The target is a response regulator receiver from Alphaproteobacteria.

Target sequence: MAQVAVVSAVLIVEDEVFTREMAKMLVEEWGYHAHSASDADEAFAVLRSQTPINVLFTDIYLKKQVLGGLDVAREAVRRWPDIRVLYTTGNAASETLREQFVPGAGFIPKPYSPDQLKAALDGLTVQ

Starting nanobody, numbered sequentially along the chain, as is the target: QVQLQESGGGLVQPGGSLRLSCAASGSISDVPIVGWYRQAPGKQREPVAISLNPDRQLYAEPVKGRFTISRDNAQNKVYLQMNSLKPEDTAVYYCWLEYRRDGLSSWGQGTQVTVSS

Backbone model:
């Protein structure tokens, strides 16, 4: 009997409904398990649960918490050191902003194409 | 790879309607996600409406309630009905599709929509 393949889980953190739902649809279509959060507090709740998360995909700027995506990423790495992080933002990703990224994180600018997101996620997951 | 060709753009007054059409060179019945993007002058291309096969549609907030995406798998076409048009809807509109194997998007050439008095 064949083993069930390991499926990577992605936590999507995005405060804009259309962007969050689009990302969830794409990620699930590509065979990942998708979880979503609309703000940093929801993201923390998922990260603190028993739900395994392999990749955090977070907007840097969240409406309720300016730079909240940076805070979520730091907490994610603190709790799960092997978690992979992918940042996105509609603003220019200045050198100053990139200096605040967790080590080894990826980045895609908004608006991103479906193929940009897929390549970034596939590049972060070991399969 | 499916080739896409948009049509139906043009000049329209505020409050008017347009129906965009996207003709695919092959079958779209097995394509899970199709959609429309737009690019306004001086801005980056952004998603507007998405249709998931089999039956879920999502709309960007500025167009919700005014735009409707649909598809005709028998004719291999995707449509965007645009009602109550506003000057901020002025953009080049692109049809696209996404398929799972390699994550590539197929894009049309774009059709210009101009909403002006």
């Amino acid at each position: 009997m064949a083993q069930v393949a390991v499926v990577s889980a992605v936590l999507i953190v995005e405060d804009e409904v259309f962007t969050r739902e689009m990302a969830k649809m794409l990620v699930e279509e590509w065979g990942y398990h998708a979880h979503s959060a609309s703000d940093a507090d929801e993201a923390f709740a998922v990260l603190r649960s028993q739900t395994p998360i392999n990749v955090l995909f977070t907007d840097i700027y969240l409406k309720k918490q300016v730079l909240g995506g940076l805070d979520v990423a730091r907490e994610a790495v603190r709790r799960w050191p092997d978690i992979r992080v992918l940042y996105t933002t509609g603003n220019a990703a200045s050198e100053t902003l990139r200096e605040q990224f967790v080590p080894g994180a990826g980045f895609i600018p908004k608006p991103y194409s479906p193929d940009q997101l897929k390549a970034a996620l596939d590049g972060l997951t070991v399969q | 790879q499916v080739q896409l060709q948009e049509s139906g753009g043009g000049l329209v007054q505020p409050g008017g309607s347009l129906r965009l059409s996207c003709a695919a060179s092959g079958s779209i019945s097995d394509v899970p996600i199709v959609g429309w993007y737009r690019q306004a002058p001086g801005k980056q291309r952004e998603p507007v409406a998405i249709s998931l096969n089999p039956d879920r549609q999502l709309y960007a907030e500025p167009v919700k309630g005014r735009f409707t995406i649909s598809r005709d798998n028998a004719q291999n076409k995707v449509y965007l009905q645009m009602n109550s048009l506003k000057p901020e809807d002025t953009a080049v509109y692109y049809c696209w599709l996404e398929y799972r194997r390699d994550g590539l998007s197929s894009w049309g050439q774009g059709t210009q929509v101009t909403v002006s008095s």

Every structure and outcome here is a computed prediction, and none has been measured at the bench.

The first mutant changes the nanobody's Arg56 to Glu, in CDR2, and is predicted to be deleterious. It swaps a positive charge for a negative one, but neither it nor the starting design settles into a reliable pose, so there are no contacts to explain the result. The starting design remains the running best.

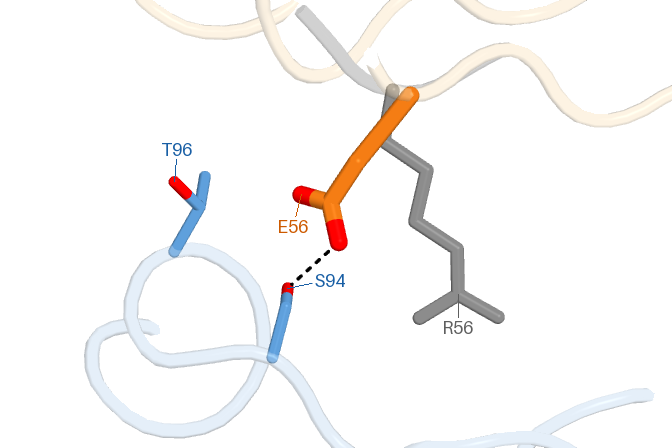
Arg56 to Glu near target Ser94 and Thr96, with the old binder laid onto the new pose, the old side chain in gray, the new one in orange and target residues in blue. In every panel, a dashed line is a polar contact in that particular model; only those that persist from model to model count as bonds in the text.

Arg100 to Glu, in CDR3, gives a weaker modelled interaction. This is the same charge reversal in a different loop, and again the nanobody's placement is uncertain before and after. I can't assign a structural cause, and Arg100 stays.

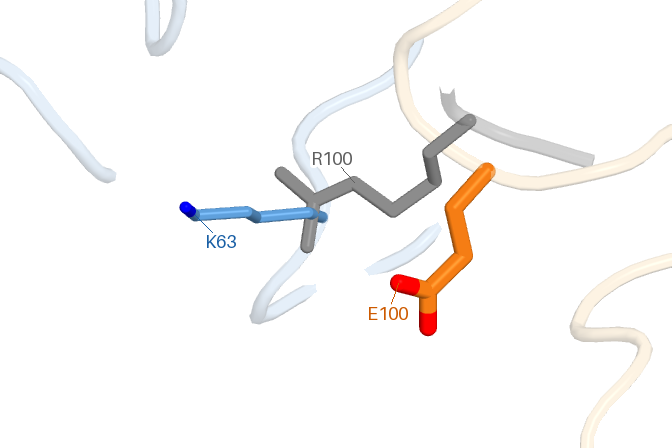
Arg100 to Glu near target Lys63, with the old binder laid onto the new pose.

With Tyr59 to Ala, in CDR2, the modelled interaction gets stronger. The design now has a pose that can be interpreted, in which Ala59 only grazes the target's Phe18. Such a light touch is unlikely to account for the gain. Removing the large aromatic ring may let the neighboring residues seat against the target, though without a reliable earlier pose that is a guess. This mutant becomes the running best.

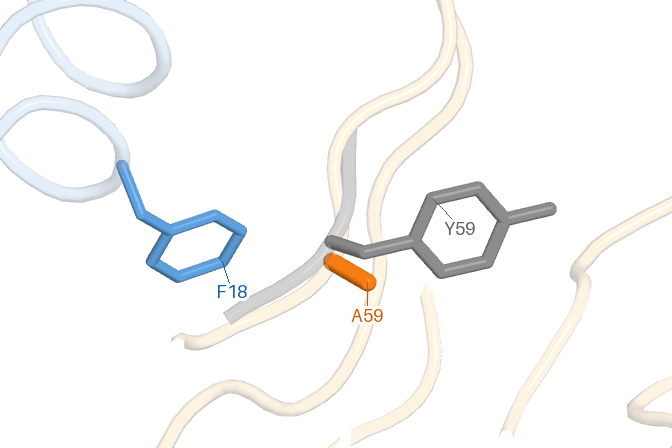
Tyr59 to Ala, shown with target Phe18.

Next is Arg101 to Val in CDR3, which is predicted to be deleterious. Both side chains sit at the fringe of the target's Glu29, Trp30 and Gly31, so the contacts don't explain the difference. Losing a positive charge near an acidic residue could matter even without a salt bridge. Arg101 is kept.

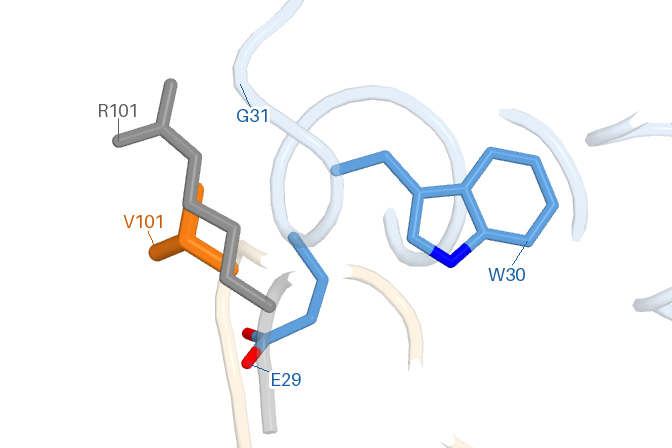
Arg101 to Val, shown with target Glu29, Trp30 and Gly31.

Changing Ser105 to Arg, further along CDR3, weakens the modelled interaction. The serine donates a hydrogen bond to the target's Asp115, and you might expect arginine to turn that into a salt bridge. Instead the nanobody adopts a different pose, with Arg105 lying against the target's Phe18. Perhaps the long, charged side chain is hard to accommodate in the original arrangement. The running best is unchanged.

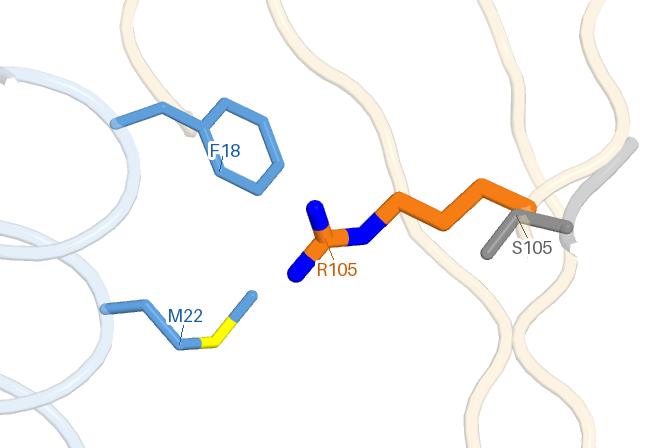
Ser105 to Arg, shown with target Phe18 and Met22 and the old binder laid onto the new pose.

Arg56 to Lys is predicted to be neutral. In the running best, Arg56 forms a salt bridge with the target's Glu21, and lysine forms it too. That suggests the positive charge matters more than the group carrying it. It also fits the earlier result with glutamate, although that mutant had no dependable pose. With nothing gained, arginine stays.

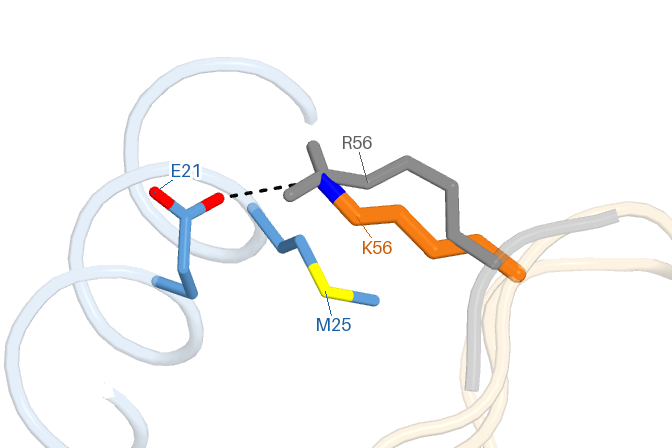
Arg56 to Lys, shown with target Glu21 and Met25.

The CDR3 mutation Glu98 to Leu is predicted to be beneficial. The glutamate hardly reaches the target's Trp30, whereas leucine rests against both Trp30 and Glu29. The nanobody's Arg100 also picks up a salt bridge with Glu29. A reasonable reading is that leucine gives the tryptophan ring a nonpolar partner while removing a negative charge from an already acidic neighborhood. Leu98 joins Ala59 in the running best.

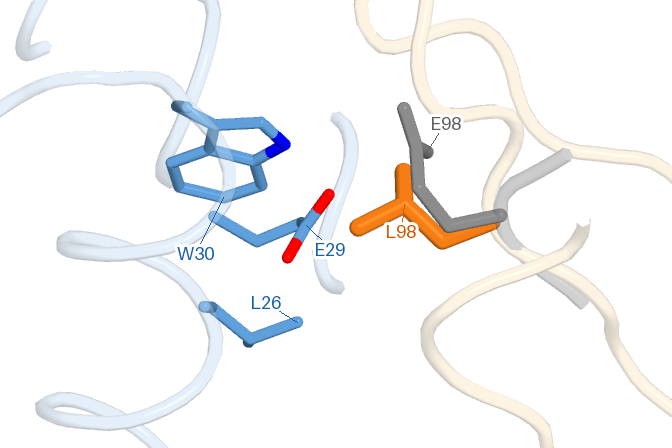
Glu98 to Leu, shown with target Leu26, Glu29 and Trp30.

Ser51 to Thr, in CDR2, leaves the modelled interaction about the same. The serine just brushes the target's Met25, and threonine has no consistent contact. Elsewhere, the nanobody's Tyr37 comes against Met22, while its Ile50 gains Met25 and loses Phe18. These look like small exchanges on one hydrophobic surface with no net benefit, and the mutation is not carried forward.

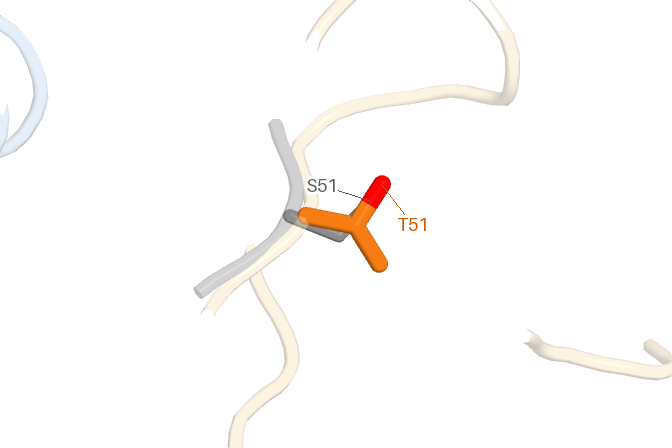
Ser51 to Thr, with no target residue close enough to be drawn.

For Ser105 to Asp, the prediction is deleterious. The hydrogen bond to the target's Asp115 is replaced by a close approach between negative charges, which should repel. The nanobody's Ile33 also loses its packing with Leu26, although Tyr37 gains contact with Met22. The repulsion is the simplest explanation, and the running best keeps its serine.

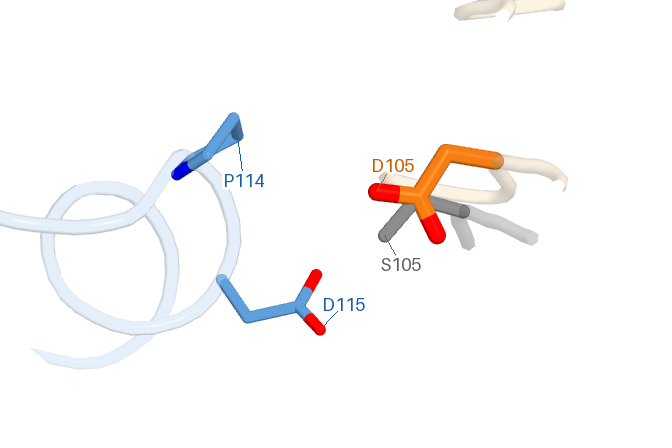
Ser105 to Asp, shown with target Pro114 and Asp115.

The modelled interaction gets weaker with Leu98 to Phe. Phenylalanine still lies against the target's Trp30, but it gives up leucine's contact with Glu29. An aromatic ring beside a tryptophan sounds attractive, yet a larger, flatter side chain may fit this spot less well than a branched aliphatic one. Leucine is retained.

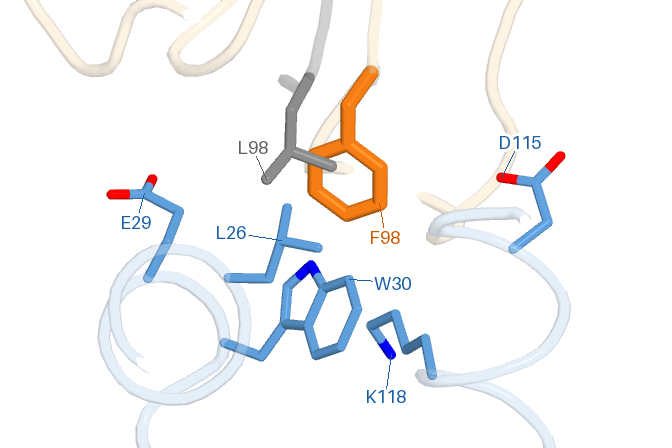
Leu98 to Phe, shown with target Leu26, Glu29, Trp30, Asp115 and Lys118.

Ser105 to Ile strengthens the modelled interaction. Isoleucine cannot make the serine's hydrogen bond to the target's Asp115, but it packs against that residue and Pro114. The nanobody's framework residue Tyr37 also engages more fully, contacting Met22 and Ser113 and hydrogen bonding to the backbone of Tyr112.

Taken with the arginine and aspartate mutants, this suggests that position 105 prefers a moderately sized nonpolar side chain to either charge. Covering the proline ring, and perhaps helping the framework sit closer, appears to outweigh the lost hydrogen bond. The running best now carries Ala59, Leu98 and Ile105.

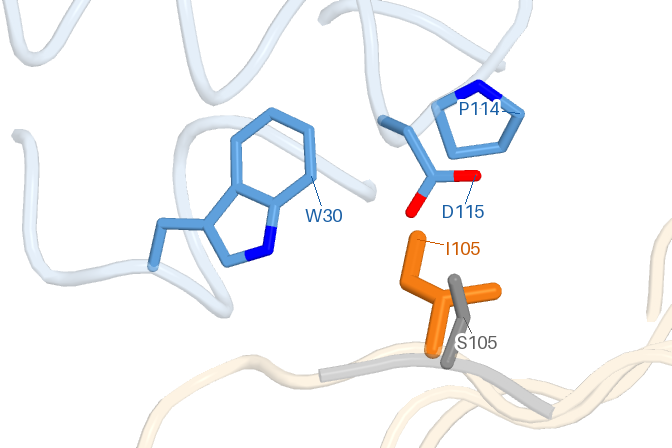
Ser105 to Ile, shown with target Trp30, Pro114 and Asp115.

In CDR1, Pro32 to Gln is predicted to be strongly deleterious. Glutamine still touches the target's Glu29, as proline does, so the local contact changes little. The losses are elsewhere: the nanobody's Tyr37 leaves Met22, its Leu52 leaves Glu29, and its Arg100 no longer forms the salt bridge with Glu29. Proline restricts the backbone, so it may be holding the loop in a shape that other contacts depend on. Pro32 stays.

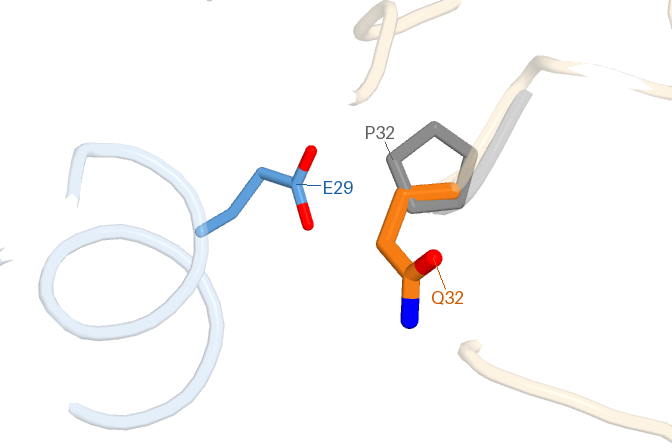
Pro32 to Gln, shown with target Glu29.

Pro32 to Ala makes the modelled interaction much weaker. Alanine has no lasting contact with the target, and the pose shifts. The neighboring Ile33 comes off the target's Met25 and Glu29, and Tyr37 comes off Met22. New packing of Leu52 on the target's Leu26 and a backbone hydrogen bond from Arg100 to Ser113 do not compensate. Since both a small side chain and a longer polar one do badly, the likely common cause is losing the proline ring. The running best is unchanged.

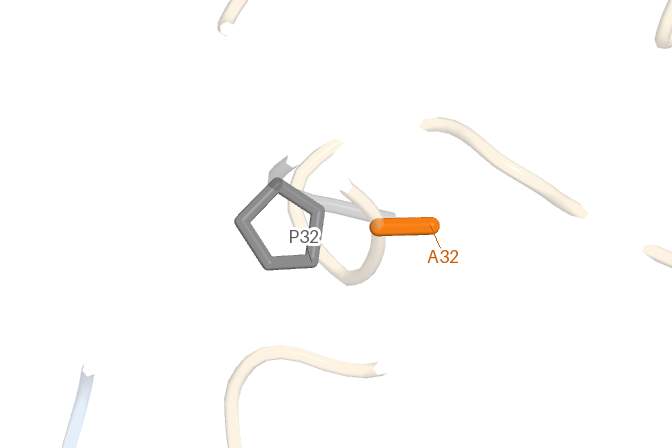
Pro32 to Ala, with the old binder laid onto the new pose and no target residue close enough to be drawn.

Replacing Leu98 with Thr is predicted to be deleterious. Leucine sits against the target's Trp30, while the shorter, more polar threonine only skims it. With glutamate, phenylalanine and threonine all behind leucine, the position seems to need nonpolar character, enough reach and a suitable shape together. Leu98 remains.

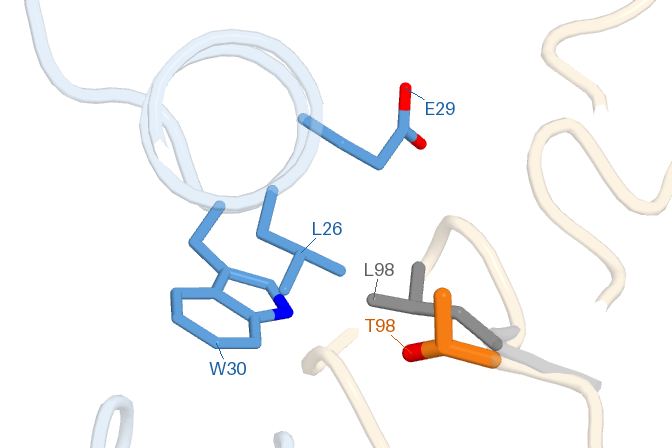
Leu98 to Thr, shown with target Leu26, Glu29 and Trp30.

Back in CDR2, Leu52 to Lys is predicted to be beneficial. Leucine packs against the target's Met25 and Glu29. Lysine keeps the Met25 contact and forms salt bridges with Glu28 and Glu29. It plausibly suits this boundary between nonpolar and acidic surface because its hydrocarbon stem can lie along the methionine while its amino group reaches the carboxylates. Lys52 goes into the running best.

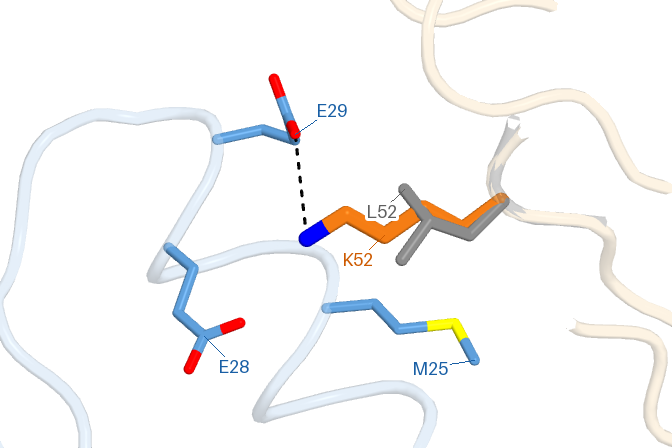
Leu52 to Lys, shown with target Met25, Glu28 and Glu29.

Leu58 to Ile, also in CDR2, makes no real difference to the modelled interaction. Both isomers cover the target's Phe18, Glu21 and Met25, so this position appears to tolerate a change in branching when size and hydrophobicity are preserved. The running best keeps leucine.

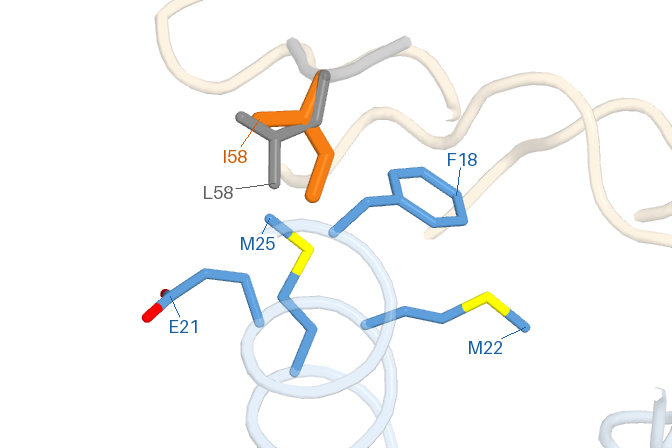
Leu58 to Ile, shown with target Phe18, Glu21, Met22 and Met25.

In CDR3, Leu104 to Met is predicted to be neutral. Leucine makes only glancing contact with the target's Lys118, and methionine makes none that persists. The position probably contributes little to the interface with either residue, and the mutation is not adopted.

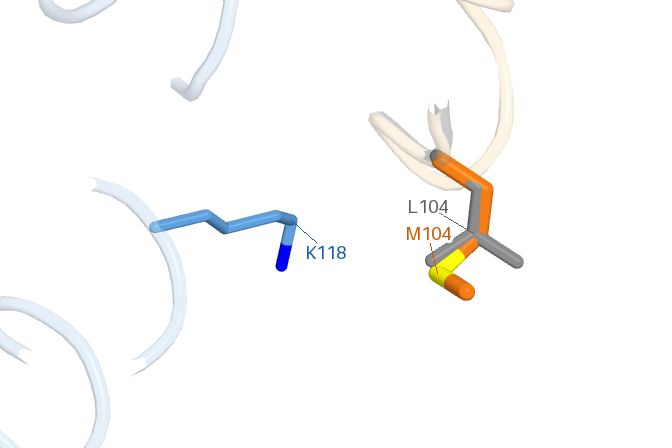
Leu104 to Met, shown with target Lys118.

The best design overall combines Tyr59 to Ala, Glu98 to Leu, Ser105 to Ile and Leu52 to Lys. Its predicted interaction is far stronger than that of the starting nanobody, and its interface is modelled with confidence.

Final sequence: QVQLQESGGGLVQPGGSLRLSCAASGSISDVPIVGWYRQAPGKQREPVAISKNPDRQLAAEPVKGRFTISRDNAQNKVYLQMNSLKPEDTAVYYCWLLYRRDGLISWGQGTQVTVSS

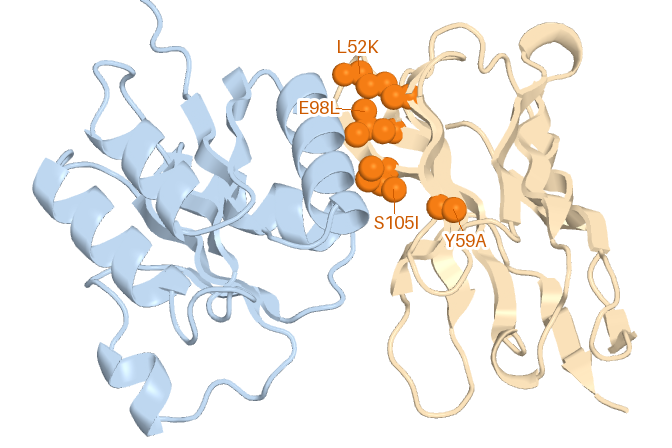
The whole final complex, with the target in pale blue, the binder in pale orange and the side chains that differ from the start as orange spheres.

For this target, the predictions favor nonpolar coverage of the helical surface formed by Phe18, Met22, Met25, Leu26 and Trp30. The nanobody supplies it with Ile33, Pro47, Ile50, Leu58, Trp96 and Leu98. Of the residues tried, leucine is preferred at 98, while leucine and isoleucine do equally well at 58. Along the acidic border, the predictions favor positive side chains: Arg or Lys at 56 for the target's Glu21, Lys52 for Glu28 and Glu29, and Arg100 for Glu29.

Around the target's Pro114 and Asp115, the favored choice is isoleucine at 105. The framework helps here, with Tyr37 and Trp107 packing on Pro114 and hydrogen bonding to the Tyr112 backbone and to Asp115, respectively, though neither was mutated. Alanine is favored over tyrosine at 59, for reasons the contacts leave open.

Above all, the predictions argue against replacing the nanobody's Pro32. They also disfavor glutamate at 56, 98 or 100, phenylalanine or threonine at 98, valine at 101, and either aspartate or arginine at 105.